# Fitting a helical minibinder to a mixed surface on a Tuber borchii protein

How do you cover a patch of tyrosines, prolines and aliphatic side chains without stranding the polar groups among them? Burying the rings and hydrocarbon is favorable, but backbone groups, a histidine and nearby charges all need partners or access to water. That was the problem posed by this site on the Type I restriction enzyme R protein N-terminal domain-containing protein from Tuber borchii.

Target sequence (possibly one domain of the protein): MPLLETIYEEFEFANDMQEIQASQLYQPYYVLLSHLFPPEEGYIVVPHYNPPIPSRSVEFKNIYTVKHNEADVLFFLQVKSSEDLSNISSRQEADLQMQEKFRHITAAVRIGMLYGVCAMGTKICIYRLHVKTRLLSRSLELVTNTAPVVDCWNIDILTPEGQGKLCKIAQHTKEMSTQIRQSCLISD

Starting binder: MEISKEFKEFLDYIKFLESLIKNGVPKKQFKIIAKEFEKQLNDFKDYPGYDYVKEELKKLKKIFKKKQ

Predicted complex (target, then binder):
């Protein structure tokens, strides 16, 4: 199903701009994630920001995590400027940051499959981690070719296809979360 | 008070929190988000402008409480 018109309105400015700063996307992506993971169902969208400090490692910028009742991490999304999309080295660096984030966050994850998204403007790359095997993939489709990782920002959230893919991974995430919670109640 | 890239980024985040209040973020959700931002901000106590950003966050919390 397509996203609500309110969500399209939040991203309307992006249709007419060549360059979109990450800070302009904070509210639109918060609204999008809150639609996909409603607070009425117990989900919490938590925006994170750690500015650089010379004496500290800065691992995360403009990242949202999705939790259920402040417990398990279920999903995360990183937002970057649309300018990064046109720069191969920026896409390579974003991919390395996503791999590092998956390594850091796995300990807080109880579901079997963790989705993470990296957005550059409205273009996204969807990652999927199989938690037990630690196998990380960058496509929901079976991809047997050798397409470079830098070409994986090929999904546009402003299209029905892109929105459909986001809805599907959000629904799968919520199903896994529900199953874990129900299993815990029975096992106790 | 010095204006730096890091300080501007904190101010952009304050503006984002302000927009959440304007758009009617649920009370439970706002409390969690504000707590997380305070946690992140406390990691930067030696940062020039920490006191200013902390005071801006206090102002937002007061505005939110008045709106209930």
């Amino acid at each position: 199903m397509p996203l609500l018109e309110t969500i399209y309105e939040e991203f309307e400015f992006a249709n007419d701009m060549q360059e979109i700063q990450a800070s302009q996307l904070y509210q639109p992506y918060y609204v999008l994630l809150s639609h996909l993971f409603p607070p009425e169902e117990g989900y919490i969208v938590v925006p994170h920001y750690n500015p650089p400090i010379p004496s500290r490692s800065v691992e995360f910028k403009n990242i949202y995590t999705v939790k259920h009742n402040e417990a398990d991490v279920l999903f995360f999304l990183q937002v970057k400027s649309s300018e990064d999309l046109s720069n191969i080295s920026s896409r390579q660096e974003a991919d390395l940051q996503m791999q590092e984030k998956f390594r850091h966050i796995t300990a807080a994850v109880r579901i079997g499959m963790l989705y993470g998204v990296c957005a550059m403007g409205t273009k996204i790359c969807i990652y999927r981690l199989h938690v037990k095997t630690r196998l990380l993939s960058r496509s929901l489709e079976l991809v047997t070719n050798t397409a470079p990782v830098v070409d994986c920002w090929n999904i546009d959230i402003l299209t029905p296809e892109g929105q459909g893919k986001l809805c599907k991974i959000a629904q799968h995430t919520k199903e896994m979360s529900t199953q874990i919670r129900q299993s815990c109640l029975i096992s106790d | 008070m010095e204006i730096s890239k890091e300080f501007k980024e904190f101010l952009d985040y304050i503006k984002f929190l302000e927009s959440l209040i304007k758009n009617g973020v649920p009370k439970k959700q706002f409390k969690i988000i504000a707590k997380e931002f305070e946690k992140q901000l406390n990691d930067f106590k030696d940062y020039p402008g920490y006191d200013y950003v902390k005071e801006e966050l206090k102002k937002l919390k007061k505005i939110f409480k008045k709106k209930q």

The structures and all effects on binding below were computed by a model, not measured.

The 68-residue binder initially laid helix 1 across target Y26, Y30, P47 and Y49, and helix 2 along the target stretch from I44 to I53. Each mutant was made from, and compared with, the best design so far, called the incumbent. Mutations always refer to the binder.

## 1. I32V

I32V left predicted affinity essentially unchanged, and the starting design remained the incumbent. On helix 2, isoleucine had touched target I44, V46 and E70. Valine, one carbon shorter, lost only V46, suggesting that this contact was dispensable.

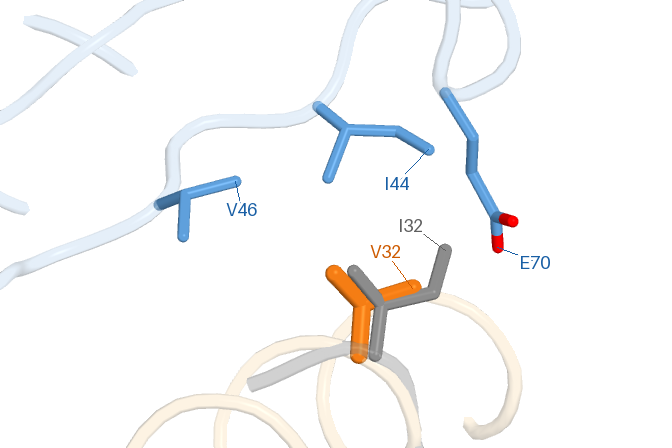
I32V beside target I44, V46 and E70, with the old side chain in gray, the new one in orange and target residues in blue. These views use one predicted model apiece and draw its polar contacts as dashes; the text goes by what most predictions agree on, which may be fewer bonds.

## 2. K28R

K28R performed on a par with the incumbent in silico and was not kept. The helix 2 lysine had grazed target N69. Arginine also came near I44 and E70, but made no firm contact with any of them.

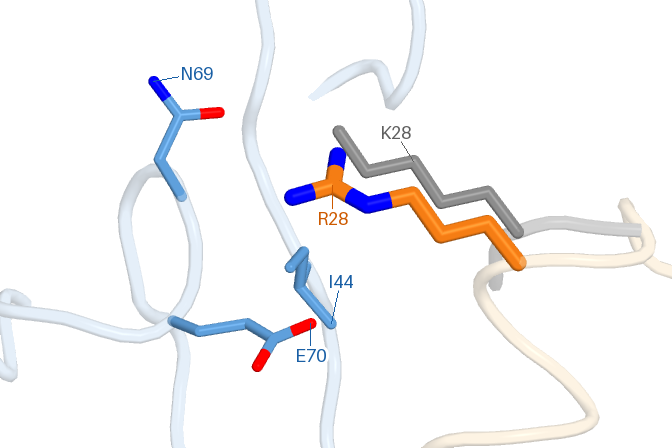
K28R with target I44, N69 and E70.

## 3. E6P

With E6P, the modelled interface held steady, and the incumbent stayed. Both glutamate and proline merely brushed target P52 from early in helix 1. Elsewhere, binder Q29 moved its hydrogen bond from the backbone of target V45 to that of Y43, with no evident net benefit.

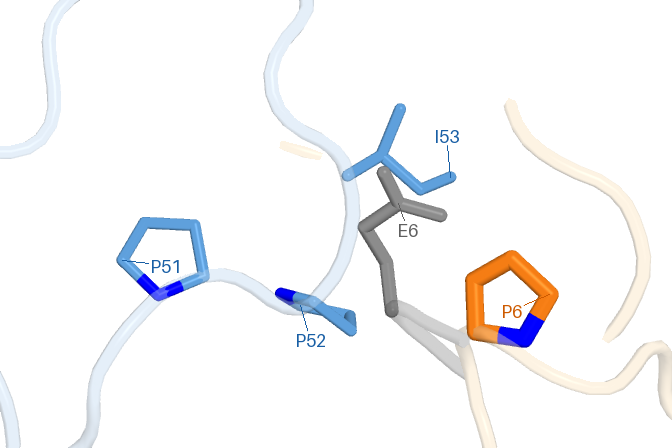
E6P with target P51, P52 and I53.

## 4. E9G and Y13L

E9G with Y13L outperformed the incumbent in silico by a wide margin and replaced it. Glycine gave up the glutamate's hydrogen bond and packing with target Y49. Leucine, also on helix 1, lost the tyrosine's Y49 contact and its bond to the target P47 backbone, but nestled against Y26, P47 and H48. On helix 2, I33 reached target V46 and E36 formed a salt bridge with target K67.

Smaller side chains may have let the helices seat better, outweighing the lost hydrogen bonds. Neither mutation was tested alone, so the credit belongs to the pair.

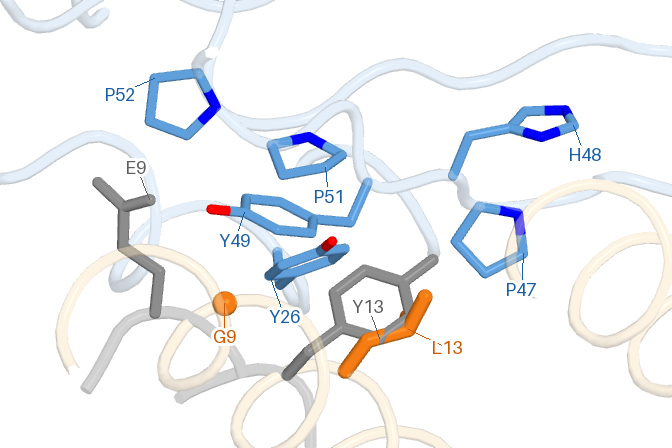
Y13L and E9G with target Y26, P47, H48, Y49, P51 and P52.

## 5. F16M and E36Q

Predicted affinity was much lower with F16M and E36Q, which were discarded. The helix 1 phenylalanine had lain among target Y26, Q27, Y30 and P47; methionine lost Q27 and Y30 while reaching Y64. On helix 2, neutral glutamine kept target V46 but lost H48 and the K67 salt bridge. The binder also repositioned. Losing the ring, the charge or both could have been responsible.

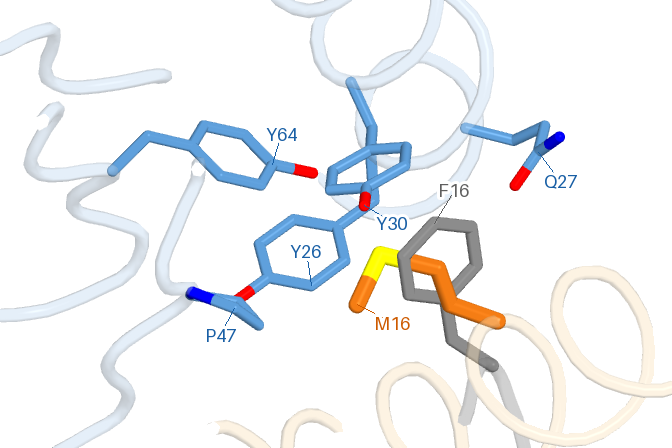
F16M with target Y26, Q27, Y30, P47 and Y64.

## 6. Q29W and Q40T

The Q29W and Q40T mutant was about as likely to bind as the incumbent, by the model, and was set aside. Both mutations lay on helix 2. Tryptophan extended the glutamine's contacts with target P39 and I44 to Y30, Y43 and V45, and hydrogen-bonded to the Y43 backbone. Threonine, however, lost Q40's bonds to target N50 and the Y49 backbone. A gain and a loss may have cancelled, or neither mattered much.

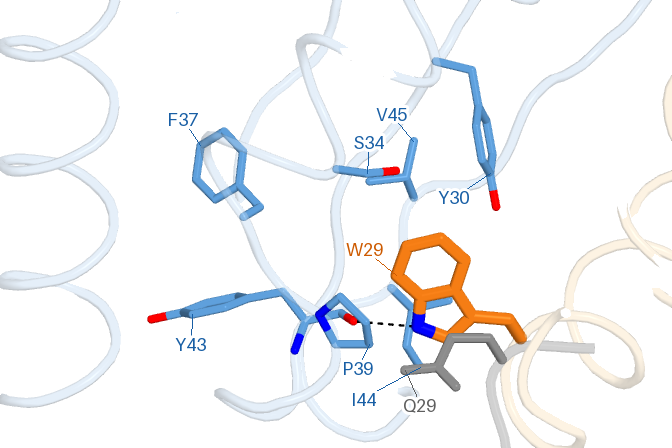
Q29W with target Y30, P39, Y43, I44 and V45.

## 7. E6P

E6P, now on the E9G/Y13L background, again made no appreciable difference to predicted affinity and was dropped. Here E6 had touched target P52 and made a backbone hydrogen bond to Y49. Proline lost both and rested against P51, apparently an even trade.

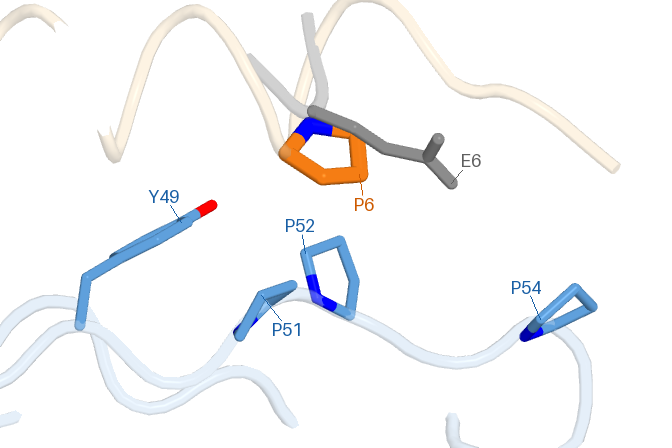
E6P with target Y49, P51, P52 and P54.

## 8. F10W and L20W

F10W plus L20W caused the modelled interface to deteriorate sharply, so the incumbent stood. On helix 1, W10 kept target Y49 but lost P51, while W20 reached beyond Y30 to S34 and P39. The binder settled differently, with L13 and F16 both leaving target Y26. The extra bulk probably pushed the helix out of place, though either tryptophan could have done it.

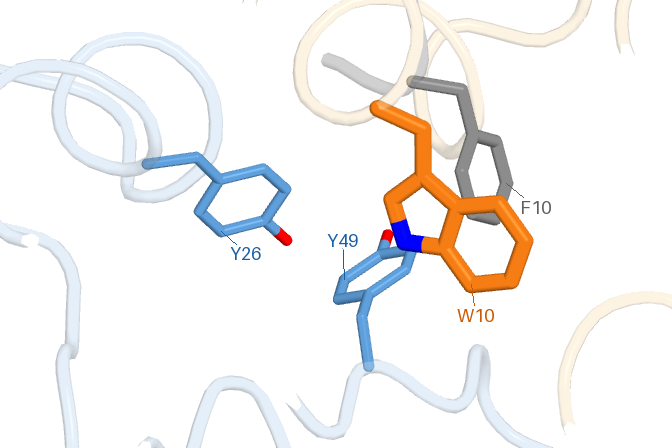
F10W with target Y26 and Y49, the old binder overlaid on the new pose.

## 9. D12E

D12E underperformed in silico and was not retained. The helix 1 aspartate had no consistent partner, whereas the longer glutamate touched and hydrogen-bonded to target S23. The contacts did not explain the decline, but they showed that an added hydrogen bond need not improve a prediction.

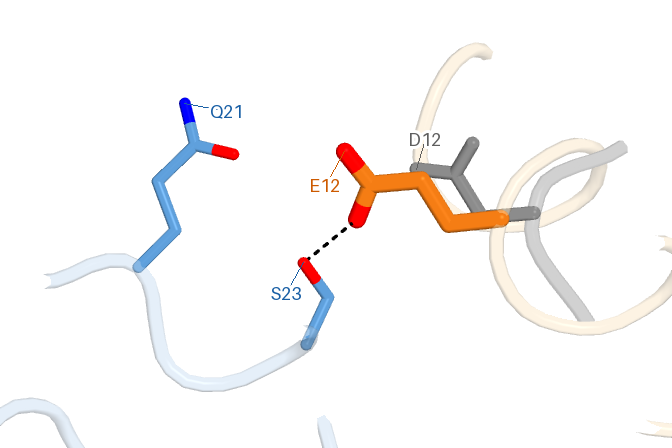
D12E with target Q21 and S23.

## 10. K28R

Retesting K28R left the modelled interface neither better nor worse, and lysine stayed. Arginine turned a glancing approach to target I44 into proper packing and hydrogen-bonded to the H68 backbone. At this probably exposed edge, such a bond may be worth little more than one to water.

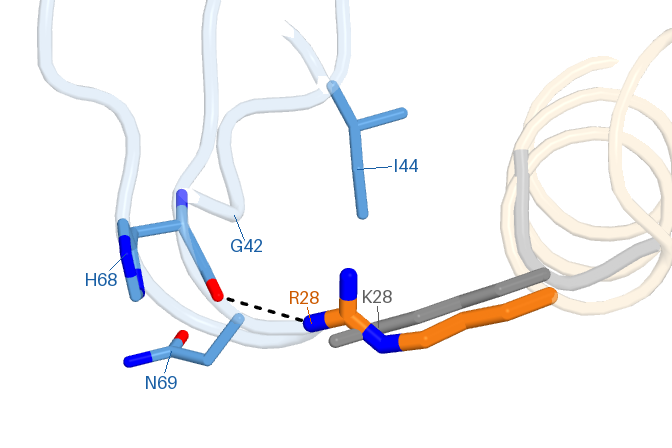
K28R with target G42, I44, H68 and N69.

## 11. Q40D

Predicted affinity was higher with Q40D, which joined E9G and Y13L in the new incumbent. Glutamine had hydrogen-bonded to target N50 and the Y49 backbone; the shorter aspartate bonded to H48 instead. Target R56 also became engaged, through a backbone hydrogen bond with binder D43 and a salt bridge with binder D46, and binder F7 met target P51.

A carboxylate is a good acceptor for a histidine NH. Shortening alone seems a weaker explanation, since threonine had brought no gain, albeit alongside Q29W.

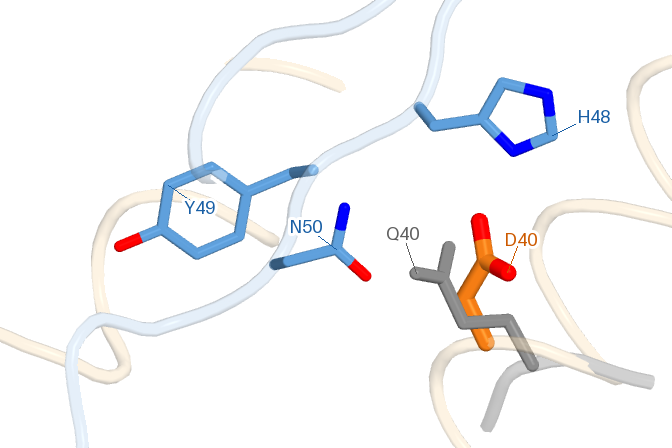
Q40D with target H48, Y49 and N50.

## 12. G9K and L17M

Combining G9K with L17M made the binder far less likely to bind, by the model, and neither was kept. Lysine leaned on target Y49 where glycine had hardly reached it, and methionine lost L17's faint contact with target P47. Earlier in helix 1, E6 and F7 lost their contacts with target Y49, P51 and P52. A long side chain at position 9 may have propped the helix away, although L17M could also have contributed.

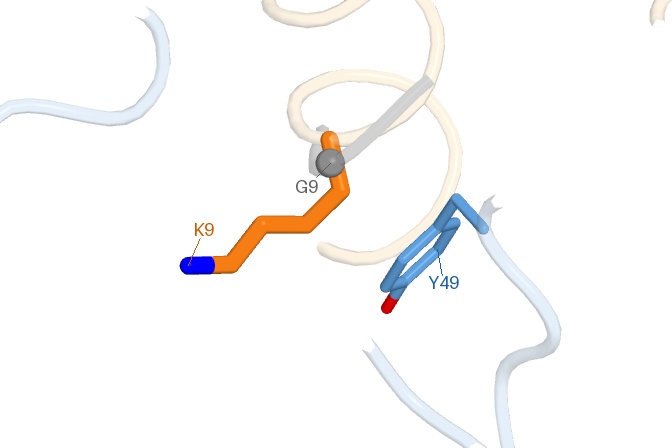
G9K with target Y49.

## 13. F16Q and Q29M

The F16Q and Q29M mutant underperformed heavily in silico, leaving the incumbent in place. Q16 retained target Y26 and hydrogen-bonded to Y64, but abandoned Q27, Y30 and P47. M29 touched target P39 instead of I44 and lost the glutamine's hydrogen bond to Y30. As with F16M, ring loss accompanied a large decline, which pointed toward F16 without isolating it.

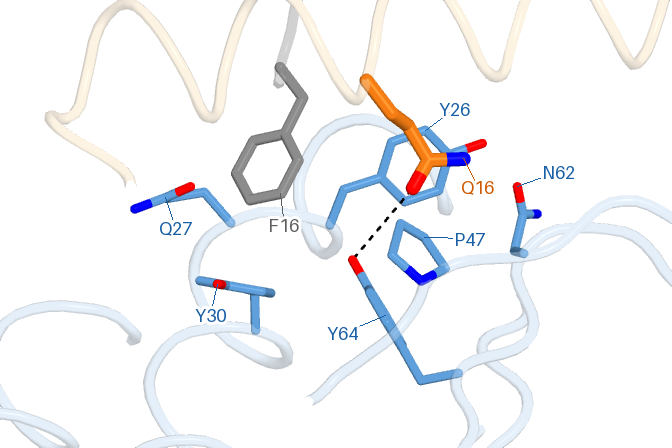
F16Q with target Y26, Q27, Y30, P47 and Y64.

## 14. L20R and E36F

With L20R and E36F, the modelled interface deteriorated badly, and both were rejected. Arginine kept the leucine's contact with target Y30 and added a hydrogen bond to Q27. Phenylalanine still touched target V46, H48 and K67 but could not form a salt bridge. Binder E6 and F7 also lost contacts. A charge beside the Y30 ring, or a bulky ring replacing the acid, may have fitted poorly.

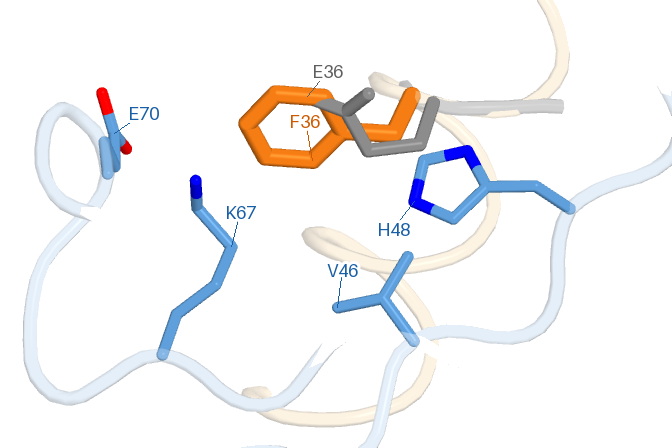
E36F with target V46, H48, K67 and E70.

## 15. L13Y and F44Y

L13Y together with F44Y gave much lower predicted affinity, and the incumbent was retained. The restored Y13 regained target Y49 and the bond to the P47 backbone. On helix 2, Y44 bonded to the target P51 backbone but left R56, which also lost its bond to binder D43. Despite the new hydrogen bonds, the result fitted a preference for leucine at 13, though F44Y confounded the comparison.

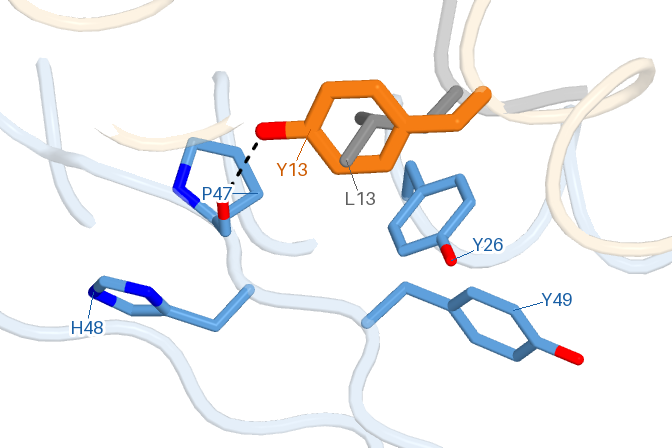
L13Y with target Y26, P47, H48 and Y49.

## 16. K15F and K28R

K15F with K28R matched the incumbent in silico and was not adopted. Neither residue at helix 1 position 15 made lasting contact with the target. R28 exchanged target N69 for I44 and bonds to the G42 and H68 backbones. Binder F7's contact with P51 and the E36 salt bridge both disappeared, suggesting that neither alone explained the earlier declines.

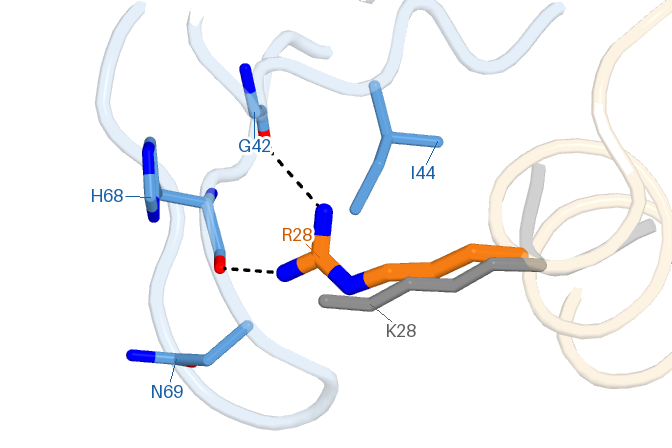
K28R with target G42, I44, H68 and N69.

## What the predictions favored

The best design carried E9G, Y13L and Q40D. It far outperformed the starting binder in silico, with a confidently predicted interface.

Final binder: MEISKEFKGFLDLIKFLESLIKNGVPKKQFKIIAKEFEKDLNDFKDYPGYDYVKEELKKLKKIFKKKQ

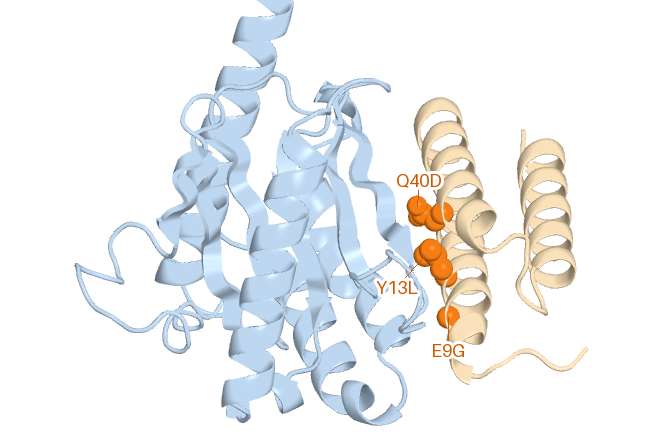
The final complex, with the target in pale blue, the binder in pale orange and side chains that differ from the start as orange spheres.

On helix 1, the predictions favored a close nonpolar fit: leucine at 13 against target Y26, P47 and H48, paired with glycine at 9 near Y49. They also supported keeping F16 among target Y26, Q27, Y30 and P47, flanked by F10 on P51 and L20 on Y30.

On helix 2, they favored aspartate at 40 facing target H48, the only gain traced to a single mutation. The best design also kept E36 near target K67, I32 and I33 over the I44 to P47 strand, and F44 against P51, I53 and R56, with binder D46 pairing with that arginine. Binder positions 6, 15, 28 and 32 tolerated the replacements tried.

The predictions argued against glutamate at 12 and, on evidence from double mutants only, against removing the F16 ring or the E36 charge, or enlarging positions 9, 10, 13, 20 and 44. Extra hydrogen bonds were a poor guide, and how the helices sat on the target appeared to matter more.